Student: What is the target?

Tutor: An IS3 family transposase from Piscirickettsia salmonis, possibly just one domain of it.

Student: Here is its sequence: MVACNLVTLPRASYYRKKQHQSDDAEIISELKTLASKHKRWGCDKMVAYLKNKGKPWNHKRIRRVYIEMGLNT

And the starting nanobody, numbered sequentially rather than by an antibody scheme: QVKLQESGGGLVQPGESLTLSCAVSVRLSDFNLVGWYRQAPGKQREMVASINKDGTPFYLDSVKGRFTVSRDNTKNTVKLQMNSLKPEDTAIYYCNAAILRDGVLTMYWGQGTQVTVSS

A model of the two together, with the target as the first chain:
């Protein structure tokens, strides 16, 4: 059994994910700066900081990049 | 001491390819994130490509599909394959390696290698 939800993402979600692939370089640069300046800041604090600065990236995307960068270790 | 040495830069025509290489003086597998930044005259340094311990790459949007970053932990080298080069890719390219220990991120930089794409 294959449902549309299991095979395809909602169009809005898919479109947003594809458009924001180009911003991963910017997210990485911002997270590297924060990690070099703020000893012991974790993912939640970095996400909150970036959101408060008005960055357009959602929490889930920032957390994914944080983890993929290896900052959680 | 950690030392990063770039090579492979040069002058090329639009549409041509170059391969940049970065030799790392210590065990490459220890680094959380390694890759390449570039800086064109009068502009800020920007990340071009990075690759994490698991081999997951990250790219600047304007180079996606044209550039490929890779790491070879057995040779302690990081490479950037640059295809379909454009004049706007002209810059000094820097190898960068970052290691996270006890909540502190330390970044190491190479000296840079010039890439010039003539118009």
């Amino acid at each position: 059994m294959v449902a549309c939800n299991l095979v395809t993402l909602p169009r809005a979600s898919y479109y947003r994910k594809k458009q924001h692939q180009s911003d991963d370089a910017e997210i990485i640069s911002e997270l590297k700066t924060l990690a070099s300046k703020h000893k012991r800041w974790g993912c939640d604090k970095m996400v909150a900081y970036l959101k408060n600065k008005g960055k357009p990236w959602n929490h889930k995307r920032i957390r994914r990049v944080y983890i993929e960068m290896g900052l959680n270790t | 001491q950690v030392k990063l040495q770039e090579s492979g830069g040069g002058l090329v025509q639009p549409g041509e390819s170059l391969t940049l290489s970065c030799a790392v003086s210590v065990r490459l597998s220890d680094f959380n994130l390694v890759g390449w930044y570039r800086q064109a005259p009068g502009k800020q340094r920007e990340m071009v490509a990075s690759i994490n311990k698991d081999g997951t790459p990250f790219y600047l949007d304007s180079v996606k599909g044209r550039f490929t970053v890779s790491r070879d932990n057995t040779k302690n080298t990081v490479k950037l394959q640059m295809n379909s080069l454009k004049p706007e890719d002209t810059a000094i390219y820097y190898c960068n390696a970052a290691i996270l220990r006890d909540g502190v991120l330390t970044m190491y930089w190479g000296q840079g290698t010039q890439v010039t794409v003539s118009s």

What is the site like?

Tutor: It spans helices and adjoining loops, mixing charged and hydrophobic side chains. All structures and binding effects here are computed estimates that only experiments could confirm. Each variant changes the working design, the best nanobody so far.

Student: Would alanine in place of Leu33, with glutamate in place of Asp102, hurt binding?

Tutor: Yes, it's predicted to hurt. This shortens a CDR1 side chain and lengthens an acid in CDR3. Neither the start nor the variant has a reliable pose, so contacts can't explain the loss.

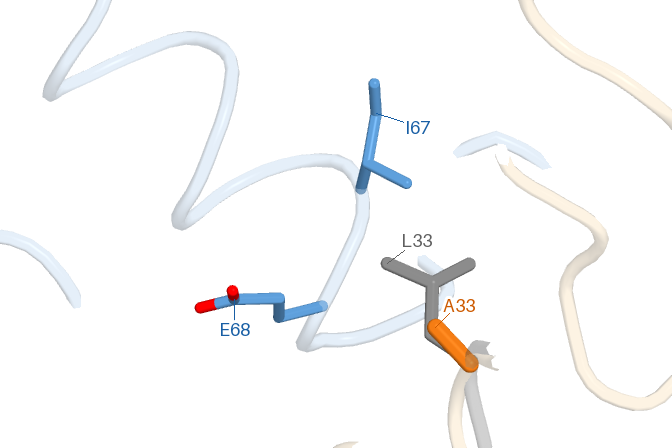
Alanine in place of Leu33 near target Ile67 and Glu68, with the old binder overlaid; old side chains are gray, new ones orange and target residues blue. The close-ups each come from a single predicted structure, whose polar contacts are dashed; only those that persist from model to model count as bonds in the text.

Student: Just valine in place of Leu33: gain, loss, or wash?

Tutor: A predicted loss. Valine is hydrophobic but shorter than leucine, though without a dependable pose I can't blame lost packing.

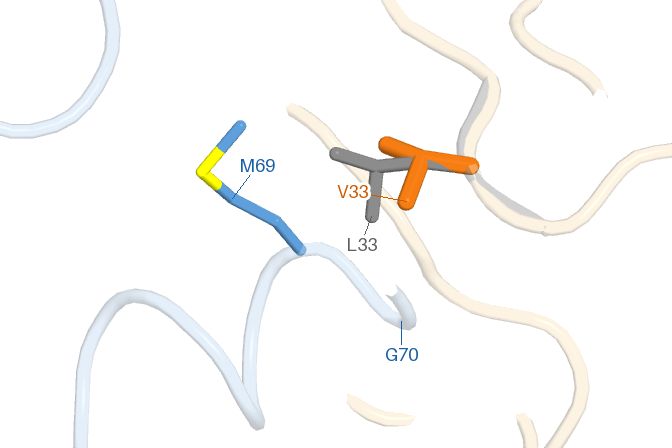
Valine in place of Leu33 near target Met69 and Gly70, old binder overlaid.

Student: Does phenylalanine in place of Asn32 improve binding?

Tutor: No, predicted binding worsens. A polar CDR1 amide becomes an aromatic ring, and the binder's placement remains uncertain.

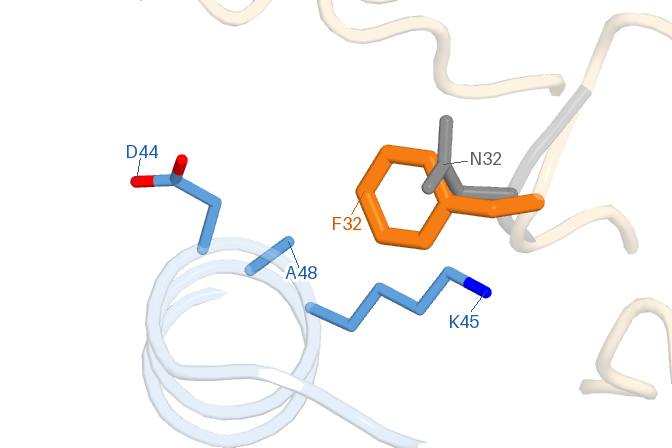
Phenylalanine in place of Asn32 near target Asp44, Lys45 and Ala48, old binder overlaid.

Student: How does affinity respond to serine in place of Tyr59 plus glutamate in place of Leu105?

Tutor: Predicted affinity falls. CDR2 loses a ring and CDR3 gains a charge, but I can't separate their effects.

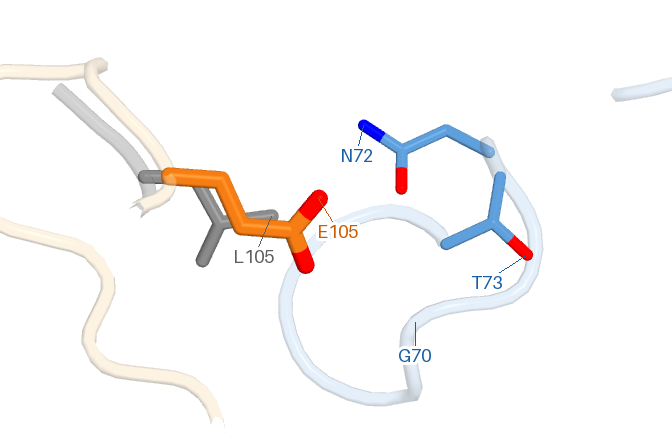
Glutamate in place of Leu105 near target Gly70, Asn72 and Thr73, old binder overlaid.

Student: Would arginine in place of Phe58, with phenylalanine in place of Tyr59, hurt?

Tutor: Yes, it's expected to. CDR2 gains a positive charge and loses a hydroxyl, with no trustworthy contacts to interpret.

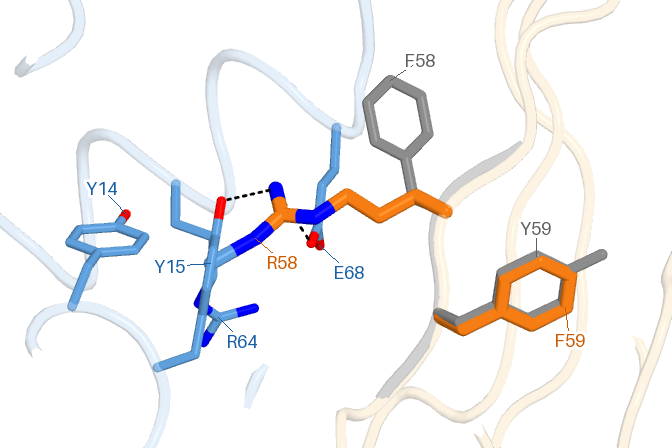
Arginine and phenylalanine in place of Phe58 and Tyr59 near target Tyr14, Tyr15, Arg64 and Glu68, old binder overlaid.

Student: Quick check on tyrosine in place of Phe58?

Tutor: A computed loss. It adds only a hydroxyl, and the unsettled pose offers no explanation. The start is still the working design.

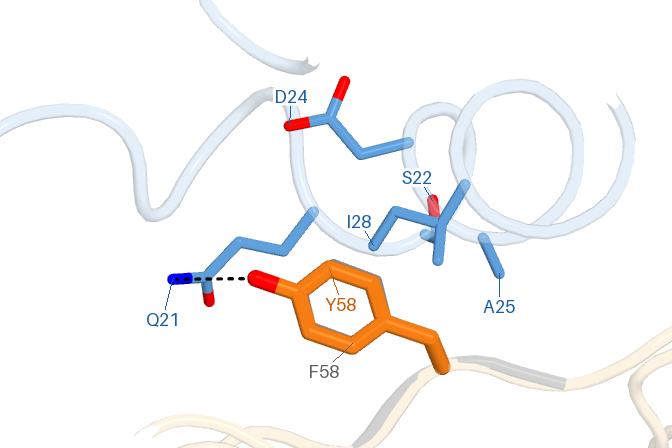
Tyrosine in place of Phe58 near target Asp24, Ala25 and Ile28, old binder overlaid.

Student: Does lysine in place of Thr56 make it stick better?

Tutor: Yes, predicted binding improves greatly, and a credible pose appears. This CDR2 lysine lies against target Glu68 and forms a salt bridge with it. Its length and charge probably help anchor the binder, despite the like charge of target Arg64 nearby. This becomes the working design.

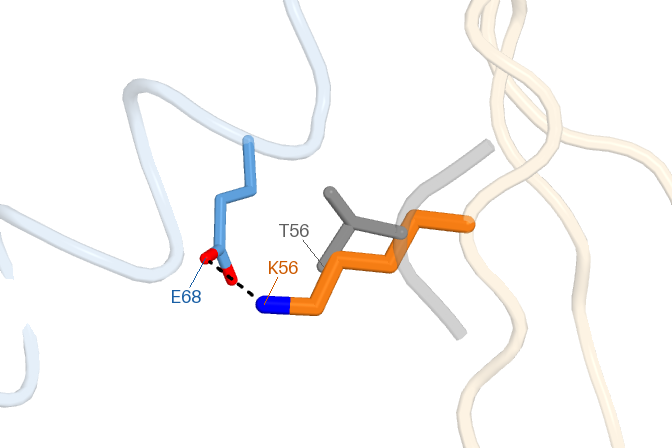
Lysine in place of Thr56 beside target Glu68.

Student: Describe the effect of leucine in place of Val104.

Tutor: Predicted affinity rises. In CDR3, valine rests against target Lys39; leucine also reaches target Ser36, probably fitting more snugly. Meanwhile, binder Asp61 leaves target Asp23 for Ser22, giving up a backbone hydrogen bond but escaping a like charge. Leucine is kept.

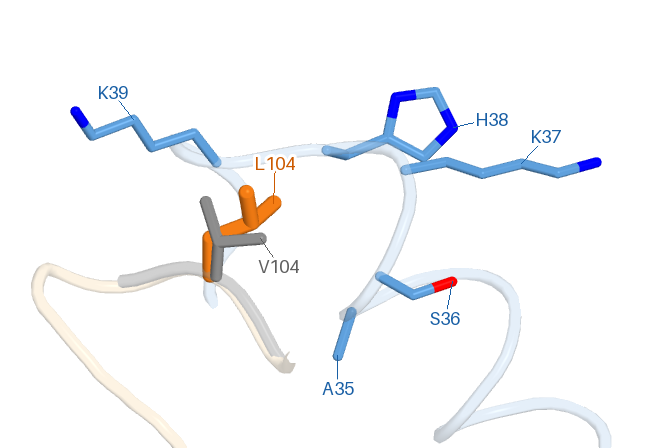
Leucine in place of Val104 beside target Ala35 through Lys39.

Student: Would tyrosine in place of Asn96 hurt?

Tutor: Yes, badly, in the prediction. Asparagine, at the base of CDR3, hydrogen-bonds to target Lys32. With tyrosine the pose becomes unreliable, perhaps because the ring crowds that lysine.

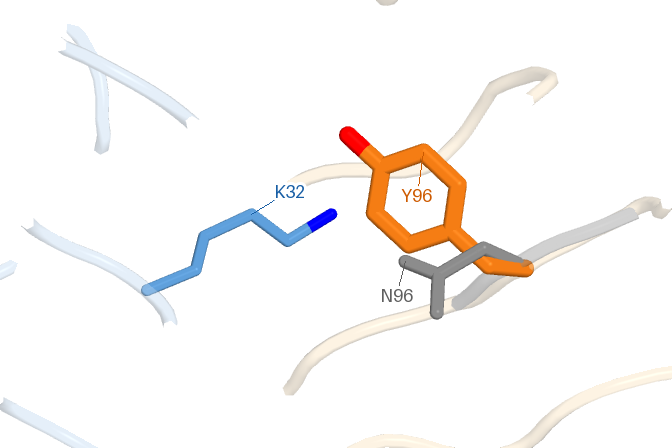
Tyrosine in place of Asn96 near target Lys32, overlaid on the earlier pose.

Student: Asparagine in place of Phe58, with methionine in place of Tyr59: gain, loss, or wash?

Tutor: A large predicted loss. Phe58 sits against target Ile28 and Glu68, while Tyr59 only grazes target Ala25. The variant has no clear pose. Losing the ring at 58 is the likelier cause, but the changes come together.

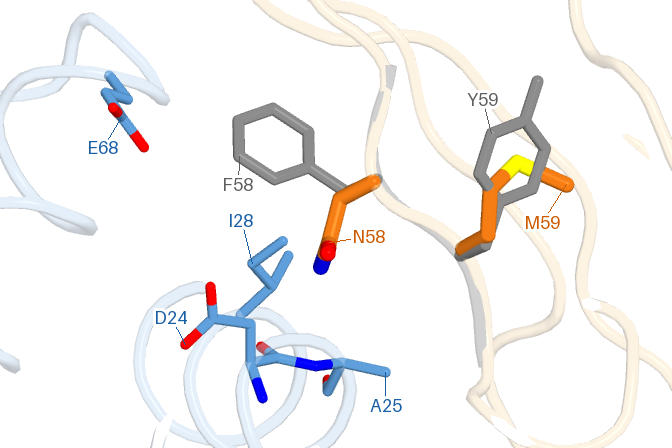
Asparagine and methionine in place of Phe58 and Tyr59 near target Asp24, Ala25, Ile28 and Glu68, overlaid on the earlier pose.

Student: Does isoleucine in place of Leu105 improve binding?

Tutor: No, predicted binding gets much worse. Leucine nestles against target Lys32 and Ala35, and its backbone hydrogen-bonds to that of Ala35. With isoleucine the placement is uncertain. Branching nearer the backbone may spoil this close fit.

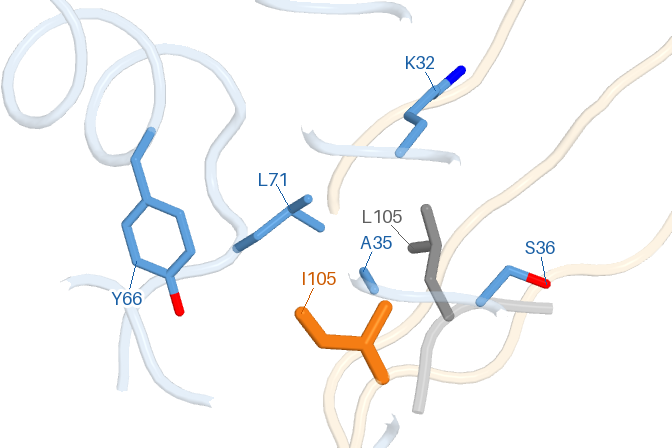
Isoleucine in place of Leu105 near target Lys32, Ala35, Ser36, Tyr66 and Leu71.

Student: What happens with histidine in place of Asn32?

Tutor: Predicted affinity falls. The binder's asparagine hydrogen-bonds to the backbone of target Gly70, whereas histidine merely brushes target Met69 and Gly70. The small amide seems better shaped for that backbone.

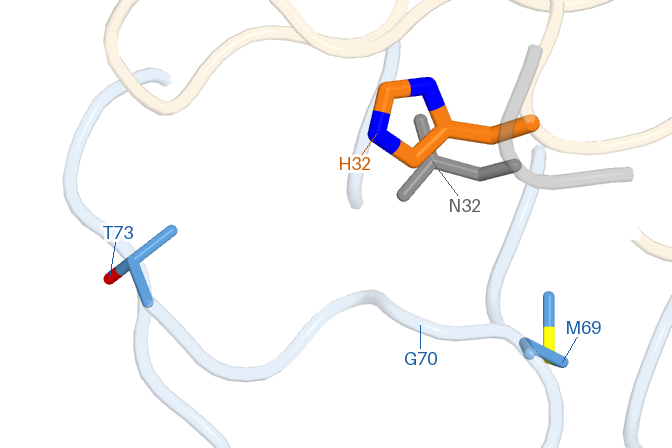
Histidine in place of Asn32 near target Met69, Gly70 and Thr73.

Student: Would tyrosine in place of Phe58, now with isoleucine in place of Thr106, hurt?

Tutor: No, it's predicted to help. Tyrosine keeps the packing against target Ile28 and Glu68, extends it to Asp24 and Ala25, and hydrogen-bonds to Glu68. Binder Asn32 also gains a hydrogen bond to target Met69's backbone. Position 106, in CDR3, makes no lasting contact either way.

The contacts point to tyrosine, but alone it set the starting design back, so its benefit may depend on the other changes. Both are carried forward.

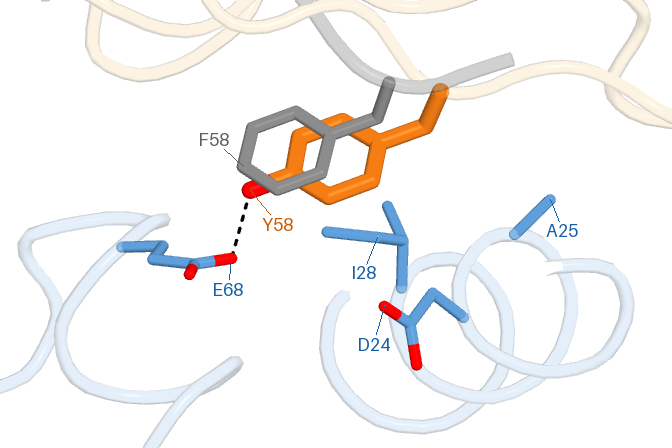
Tyrosine in place of Phe58 beside target Asp24, Ala25, Ile28 and Glu68.

Student: Quick check on tryptophan in place of Met107?

Tutor: A large computed loss. The flexible CDR3 methionine lies against target Lys32. Tryptophan leaves no convincing pose, possibly because its rigid rings don't fit there.

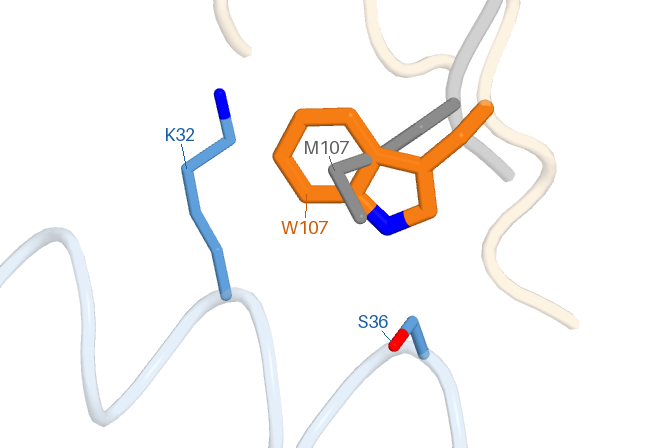
Tryptophan in place of Met107 near target Lys32 and Ser36, overlaid on the earlier pose.

Student: Does alanine in place of Ser29 make it stick better?

Tutor: No, predicted binding stays roughly where it is. Neither residue at this CDR1 position touches the target consistently. Serine stays.

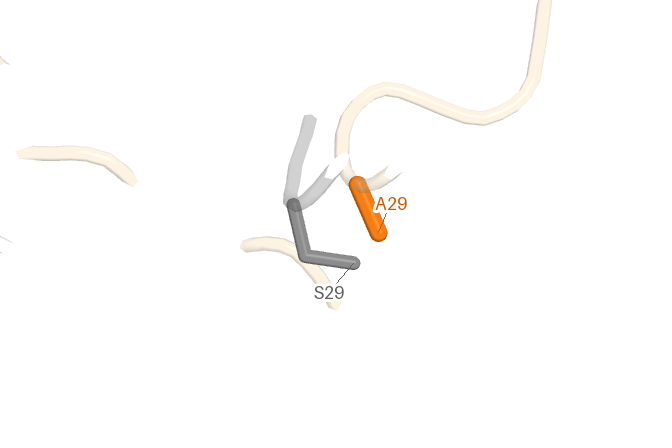
Alanine in place of Ser29, with no target residue close enough to draw.

Student: Describe the effect of aspartate in place of Leu104.

Tutor: Predicted affinity falls sharply. Leucine's fit against target Ser36 and Lys39 gives way to an uncertain pose. An acid might seem suited to a lysine, but this spot apparently prefers nonpolar packing, which valine and leucine both supply.

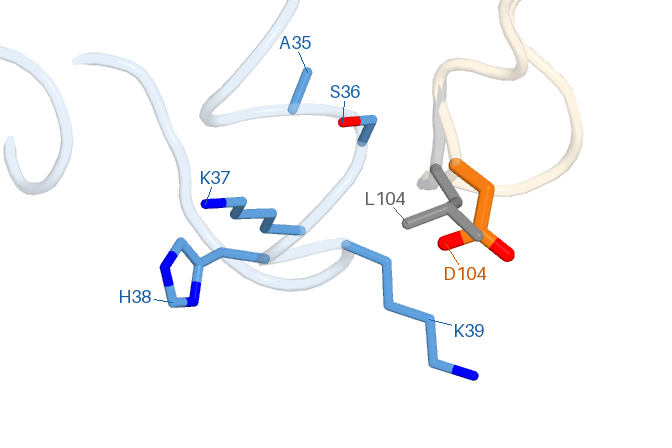
Aspartate in place of Leu104 near target Ala35 through Lys39.

Student: Would aspartate in place of Asn96 hurt?

Tutor: Yes, it's predicted to hurt a lot. Aspartate forms a salt bridge with target Lys32 instead of asparagine's hydrogen bond, but the pose shifts. Binder Leu33 and Tyr37 lose that lysine, and binder Asn32 trades the backbone of target Met69 for that of Glu68. New hydrogen bonds, from binder Ser50 to target Lys32 and binder Asp30 to target Asn72, apparently don't compensate. A salt bridge can cost more than it brings if it disturbs its neighbors.

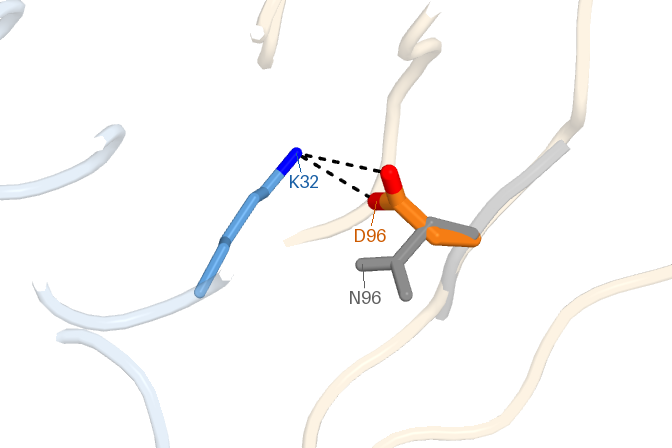
Aspartate in place of Asn96 beside target Lys32, old binder overlaid.

Student: Which design is best overall?

Tutor: The one carrying Lys56, Tyr58, Leu104 and Ile106. It is predicted to bind far better than the start, with a well-defined interface.

Its sequence: QVKLQESGGGLVQPGESLTLSCAVSVRLSDFNLVGWYRQAPGKQREMVASINKDGKPYYLDSVKGRFTVSRDNTKNTVKLQMNSLKPEDTAIYYCNAAILRDGLLIMYWGQGTQVTVSS

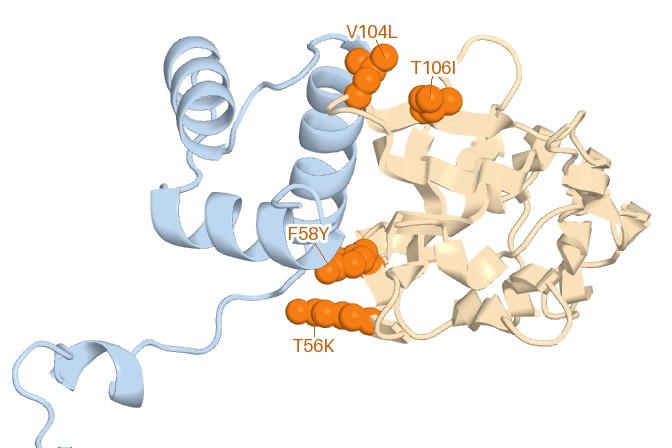
The final complex, with the target pale blue, the binder pale orange and side chains that differ from the start as orange spheres.

Student: So what does this target want from a binder?

Tutor: The predictions favor a CDR2 that engages target Glu68, with a long positive side chain at 56 and an aromatic at 58 that also covers target Ile28. Around target Lys32, they favor a small neutral amide at 96, leucine at 105 and flexible methionine at 107, alongside binder Leu33 and Tyr37.

They also favor leucine at 104 against target Ser36 and Lys39, and asparagine at binder position 32 for the backbone of target Met69 and Gly70. Binder Asp102 pairs with target Lys39 and Arg40, though it is never changed alone.

They disfavor bulky rings at binder positions 32, 96 and 107, acids at 96 and 104, and even isoleucine at 105.